Fitting a minibinder to a glycine-rich loop of L-rhamnose mutarotase

How does a protein grip a surface that offers so few side chains? This site on L-rhamnose mutarotase from Actinomycetes centres on a loop of glycine and proline, flanked by helices that mix greasy and charged residues. Our 64-residue minibinder has to suit both the bare backbone and its varied surroundings.

The target sequence: MKNHAFTIRLKDEAAAEKYIALHREVWPEIVGPGGALDTIGVRKLQIFHIDPLTLFMYVEAEDHFEPVRDFLRANDLHPRVQEWDDMMHADGGLLERHPGNDGKLNWAPMRRIHHVDFTGVLPDLEDE

The starting binder: QSENEPYSEEQLEFRRAGMRFAVEHLKDDPELQSLAIDAAAARNAAEFNRAYAEYRELLRRKAQ

Co-folded model of the target and the binder:
């Protein structure tokens, strides 16, 4: 299991309201079991909003998961997945496009600079 | 126990809908597709969770 973090900006406050509203009812084809994220090896995904227009995405995924390759591959699984992606990332979509990322992931990868993990087995524990 | 906890009919249908989508995109993988069909047809949480666990393990192995 590996962790990944990303940031991106919304185009404006109207886009932020719509983005948040859409994420109250994400399609089962995207986030359901057997959906796009499950298929490419994503196991947890959380999106955080900081006013006015900044988003942070945290992903836990299987070791074989590669963000650029696999998020892009997901769009090829079915036209329904590409439809969701277009609402978010296309011209006229809710998220700012980054021209330096053309043909790559529109979300900007964040470099982890610190990590602490207490989920390991302590010497006096019997099971996790 | 947590694997067998019930969830609402709406939650079960949401999960079945995801597996129906998986059936559509797995036409070239009949082994995975068969497990997705079983999960999509599940009548309760226990049936769904069992079929999905097998699906997930096979999916993981094929990704090797």
């Amino acid at each position: 299991m590996k962790n990944h973090a990303f940031t991106i900006r919304l185009k404006d406050e109207a886009a932020a309201e719509k983005y948040i509203a859409l994420h109250r009812e994400v399609w089962p084809e995207i986030v359901g079991p057997g959906g796009a994220l499950d298929t490419i090896g994503v196991r947890k995904l959380q999106i955080f909003h900081i006013d006015p227009l900044t988003l942070f995405m945290y992903v836990e995924a299987e070791d074989h998961f590669e963000p650029v390759r696999d998020f892009l591959r997901a769009n090829d699984l079915h036209p329904r997945v590409q439809e969701w992606d277009d609402m978010m990332h296309a011209d006229g979509g809710l998220l700012e496009r980054h021209p330096g990322n053309d043909g790559k992931l529109n979300w900007a990868p964040m470099r982890r600079i610190h990590h602490v993990d207490f989920t390991g087995v302590l010497p006096d524990l019997e099971d996790e | 126990q947590s694997e067998n906890e019930p969830y609402s009919e709406e939650q079960l249908e949401f999960r079945r809908a995801g597996m129906r989508f998986a059936v559509e995109h797995l036409k070239d993988d009949p082994e995975l597709q068969s497990l997705a069909i079983d999960a999509a047809a599940a009548r309760n949480a226990a049936e769904f969770n069992r079929a999905y666990a097998e699906y997930r393990e096979l999916l993981r192995r094929k990704a090797q």

Nothing here was measured in an experiment; all structures and binding effects are computational predictions.

The binder lays helices 1 and 3 against the target's G32 to G35 loop and its neighbours. Each variant changes the running best, initially the starting design, and is compared with it.

Is binding to the target worse or better with L26R? Far worse, the model predicts. L26 sits in a binder loop and has no steady contact with the target, yet the arginine variant cannot be placed reliably. Contacts don't explain this, though the leucine may support the binder's own fold.

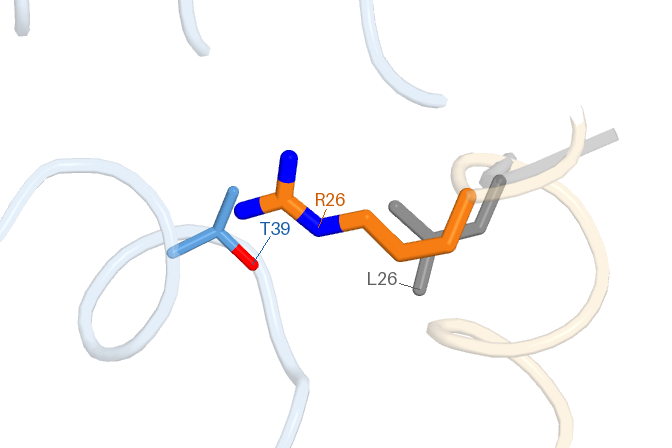
L26R near target T39, with the old side chain gray, the new one orange and target residues blue. In every panel, a dashed line is a polar contact in that particular model; some don't hold up in repeat predictions, and the text doesn't count them.

Would the F48L variant be preferred over the running best? No, its predicted binding is much poorer. F48, on binder helix 3, rests against target P33, and with leucine no dependable arrangement emerges. Aromatic faces pair well with proline rings, which may be what the smaller leucine lacks.

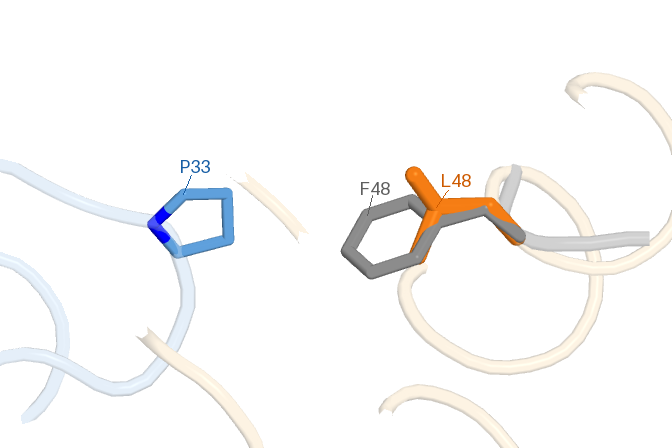
F48L overlaid on the earlier pose, beside target P33.

What happens to binding when the binder carries Y52R? It probably deteriorates sharply. This helix 3 tyrosine leans on target P33 and D38 and hydrogen bonds to the aspartate. Arginine might pair with that acid, but the model finds no convincing complex, suggesting that the ring matters too.

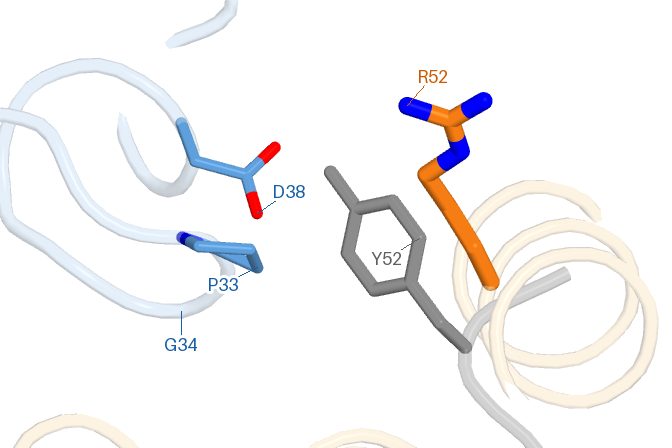
Y52R overlaid on the earlier pose, with target P33, G34 and D38.

Is binding worse or better with H25I? Better, by prediction. The histidine, on helix 1, touches target T39 and hydrogen bonds to it and to the G34 backbone. Isoleucine gives up those bonds and settles against target L77 and H78, while binder E24 also gains close contact with H78. Nonpolar packing here seems worth more than hydrogen bonds that must compete with water. H25I joins the running best.

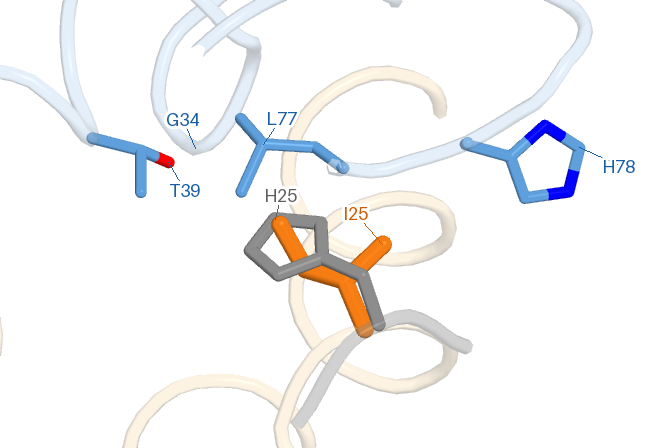
H25I among target G34, T39, L77 and H78.

Would G18V be preferred over this new running best? No, it is expected to bind far less well. G18, on helix 1, only grazes target P28 and P33 to G35, and valine leaves the complex without a trustworthy pose. The glycine probably provides clearance for the target loop.

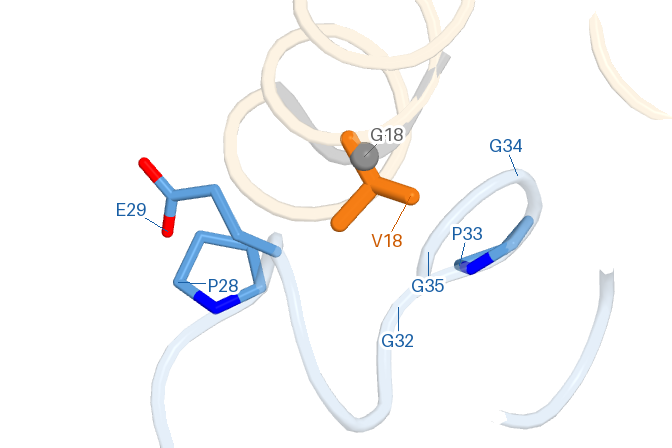
G18V overlaid on the earlier pose, facing target P28, E29 and G32 to G35.

What happens when the binder carries Y55K? Predicted binding falls steeply. Y55, on helix 3, lies against target G34, and the lysine variant has no credible placement. A flexible, charged chain is presumably a poor replacement for a flat ring over exposed backbone.

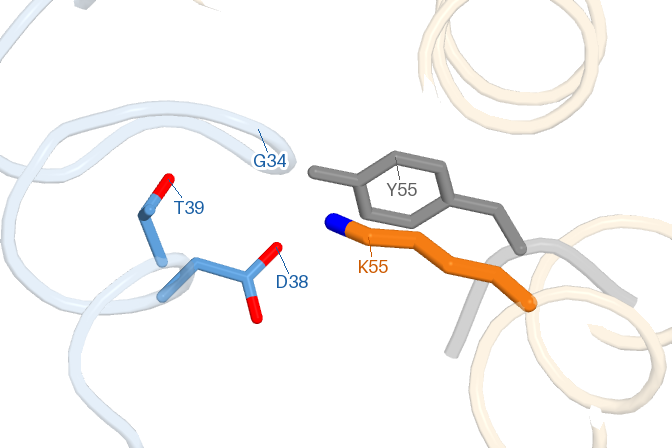
Y55K overlaid on the earlier pose, near target G34, D38 and T39.

Is binding worse or better with L59Q? Better, in the computation. At this helix 3 position, leucine and glutamine both merely brush target D38, T39 and R43. The differences lie elsewhere: binder R56 gains a salt bridge to target E62, while binder E24 and A63 lose their packing against target H78 and H64, respectively. A neutral amide may suit this polar edge, with the new bridge helping indirectly. L59Q is carried forward alongside H25I.

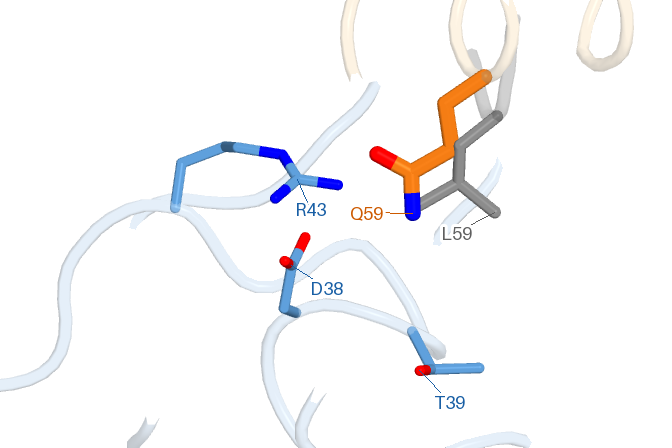
L59Q beside target D38, T39 and R43.

Would Q59N be preferred over the running best? No, the glutamine design is predicted to bind better. Asparagine, one carbon shorter, keeps only a faint contact with target D38. Binder M19 picks up target G34, but the bridge from binder R56 to target E62 disappears, which may account for the setback.

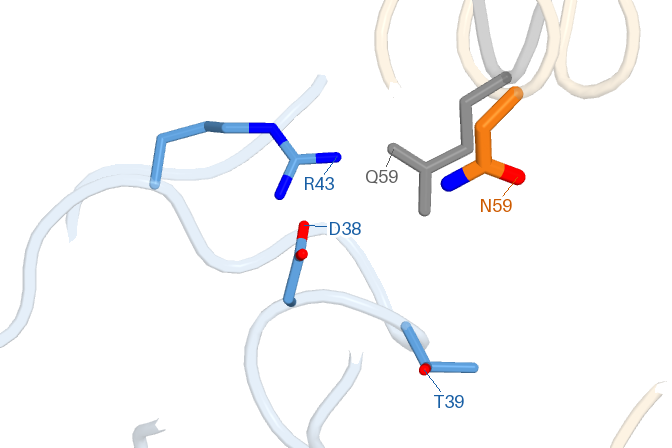
Q59N with target D38, T39 and R43.

What happens when the binder carries E24L? Binding probably weakens a great deal. The glutamate, on helix 1, hydrogen bonds to target H78. Leucine cannot do so and scarcely reaches the histidine, so it appears to surrender a polar contact for little in return.

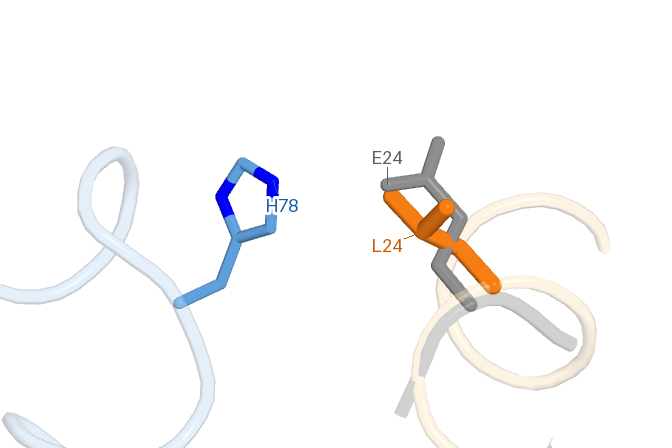
E24L next to target H78.

Is binding worse or better with G18N? Far worse, as modelled. Where glycine skims target P28 and the loop, asparagine gives no reliable complex. Since a polar side chain fares as badly as valine, lack of room is the likely trouble.

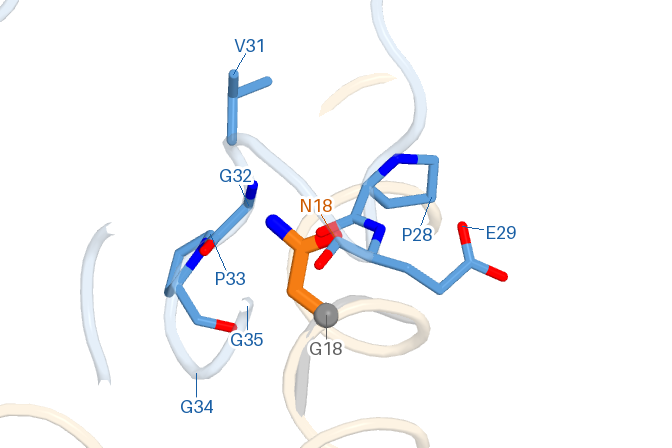
G18N overlaid on the earlier pose, facing target P28, E29 and V31 to G35.

Would F14L be preferred over the running best? No, predicted binding is much weaker. On helix 1, F14 spreads across target W27, P28, V31 and G32, whereas leucine holds only P28. Being hydrophobic is apparently not enough without the ring's breadth.

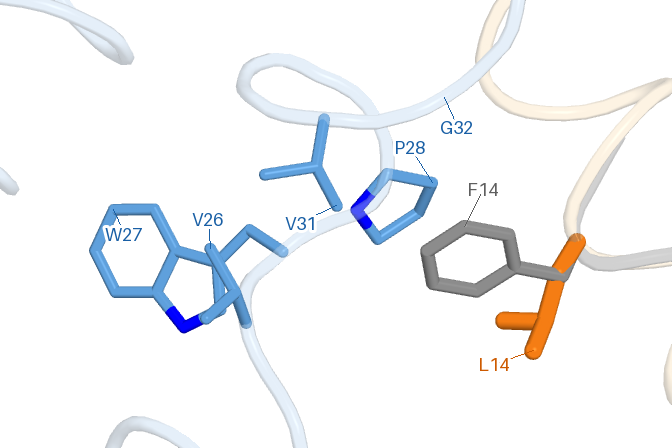
F14L against target V26, W27, P28, V31 and G32.

What happens when the binder carries F21Y? Binding is expected to suffer greatly. F21, on helix 1, nestles among target E29, G35, A36, H78 and V81. Tyrosine adds only a hydroxyl, yet the model cannot settle on a pose. The pocket may be too snug for it, or unable to satisfy a buried polar group.

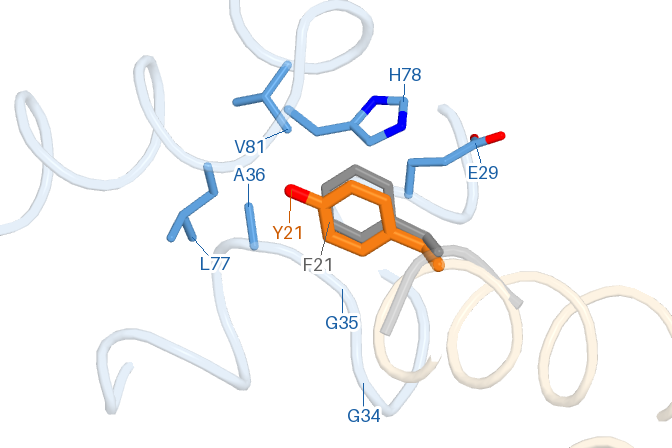
F21Y amid target E29, G34 to A36, L77, H78 and V81.

Is binding worse or better with Q59E? Far worse, according to the prediction. Glutamine only skirts the target, while glutamate forms a salt bridge with target R43 but also presses against the like-charged E62. That repulsion may outweigh the attraction, so count every nearby charge before trusting a salt bridge.

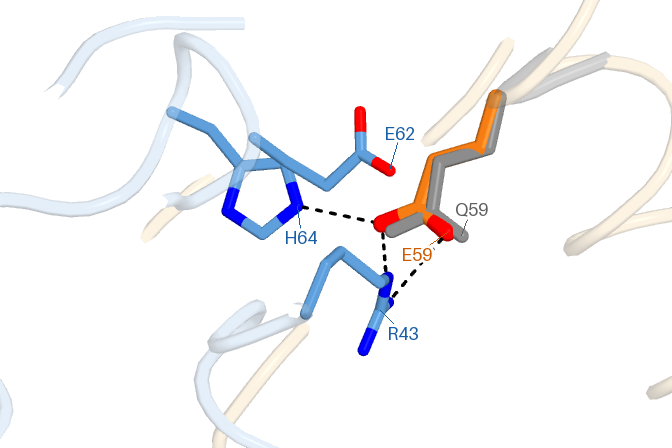
Q59E with target R43, E62 and H64, the old binder overlaid on the new pose.

Would F21Q be preferred over the running best? No, it falls far behind in computed binding. Glutamine keeps contact with target E29 and H78 and hydrogen bonds to the E29 backbone, but loses G35, A36 and V81. Taken with tyrosine, this suggests a pocket that wants a close, wholly nonpolar fit.

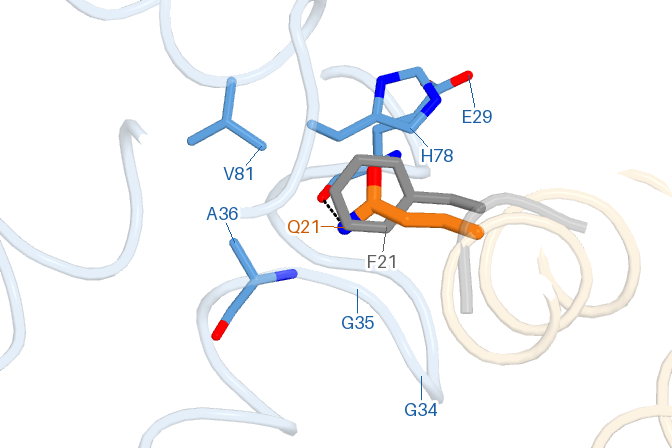
F21Q among target E29, G34 to A36, H78 and V81.

What happens when the binder carries Y55W? Binding probably declines severely. In the running best, Y55 lies only lightly against target G34, D38 and T39, yet tryptophan yields no believable complex. Those slight contacts explain little; with lysine also unfavorable, tyrosine's particular size and shape may be what counts.

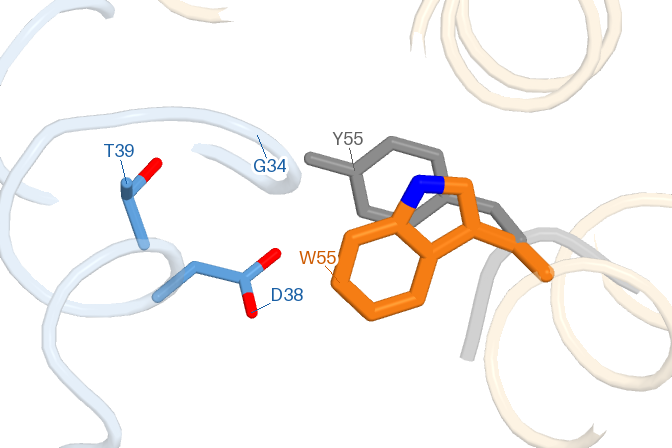
Y55W overlaid on the earlier pose, near target G34, D38 and T39.

Is binding worse or better with F14S? Worse, the model says. Serine abandons the phenylalanine's contacts with target W27, V31 and G32 and hardly meets P28. This again points to the ring's coverage, although the contacts don't explain why serine costs less than leucine.

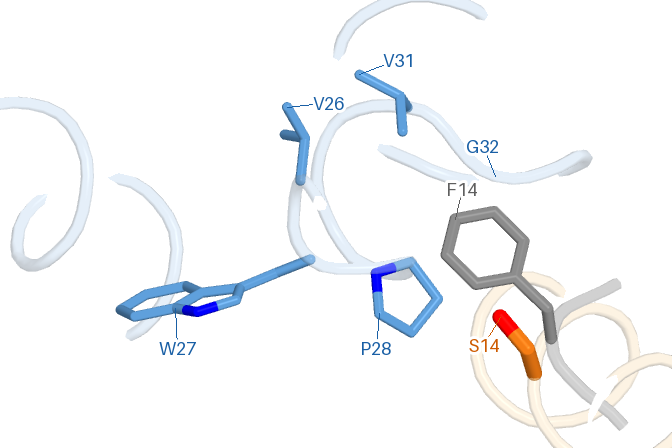
F14S opposite target V26, W27, P28, V31 and G32.

Would A22M be preferred over the running best? No, it is predicted to bind much more weakly. The alanine's methyl, on helix 1, sits against target G34, and with methionine the binder's placement becomes uncertain. A long side chain probably crowds this close approach.

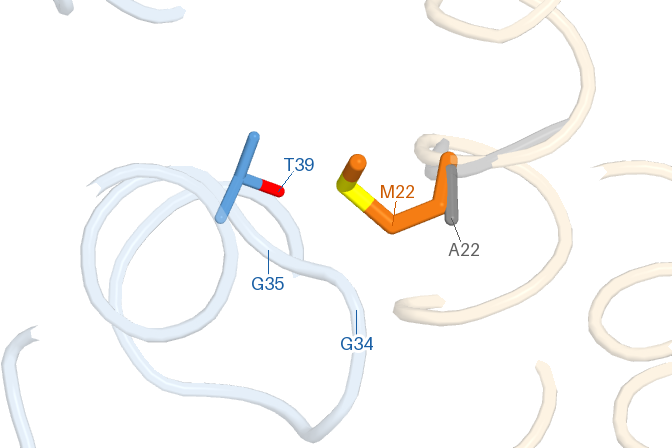
A22M overlaid on the earlier pose, beside target G34, G35 and T39.

What happens when the binder carries E24R? Expected binding drops heavily. Arginine loses the glutamate's hydrogen bond to target H78 and only just reaches that residue. As with leucine, the missing acceptor is a plausible cause.

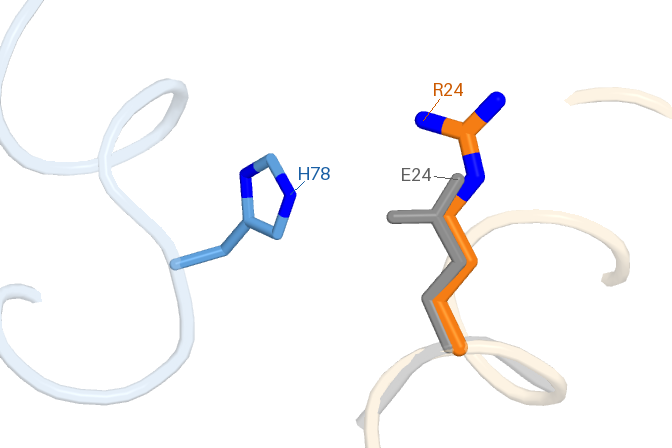
E24R next to target H78.

The best design overall carries H25I and L59Q. Its modelled interface is confident, and it is predicted to bind far better than the start.

Its sequence: QSENEPYSEEQLEFRRAGMRFAVEILKDDPELQSLAIDAAAARNAAEFNRAYAEYRELQRRKAQ

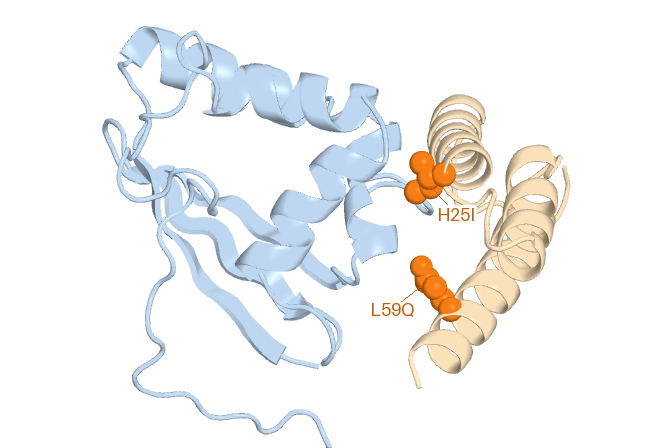
The final complex, with the target pale blue, the binder pale orange and the changed side chains, I25 and Q59, as orange spheres.

So what does this target want from a binder? The predictions favor aromatic rings around a closely held loop: binder F14 over target W27 to G32, F21 in the pocket by H78 and V81, F48 and Y52 on P33, and Y55 near G34. They favor glycine at binder position 18 and alanine at 22, beside M19, whose backbone hydrogen bonds to that of target P33.

At the edges, they favor isoleucine at binder position 25 against target T39, L77 and H78, and glutamate at 24 to hydrogen bond with H78. Neutral glutamine is preferred at 59, accompanied by the bridge from binder R56 to target E62. The predictions argue against added bulk facing the loop, polar groups at 21, an acid at 59, replacing the aromatic rings, and swapping binder L26 for arginine, however idle that leucine looks.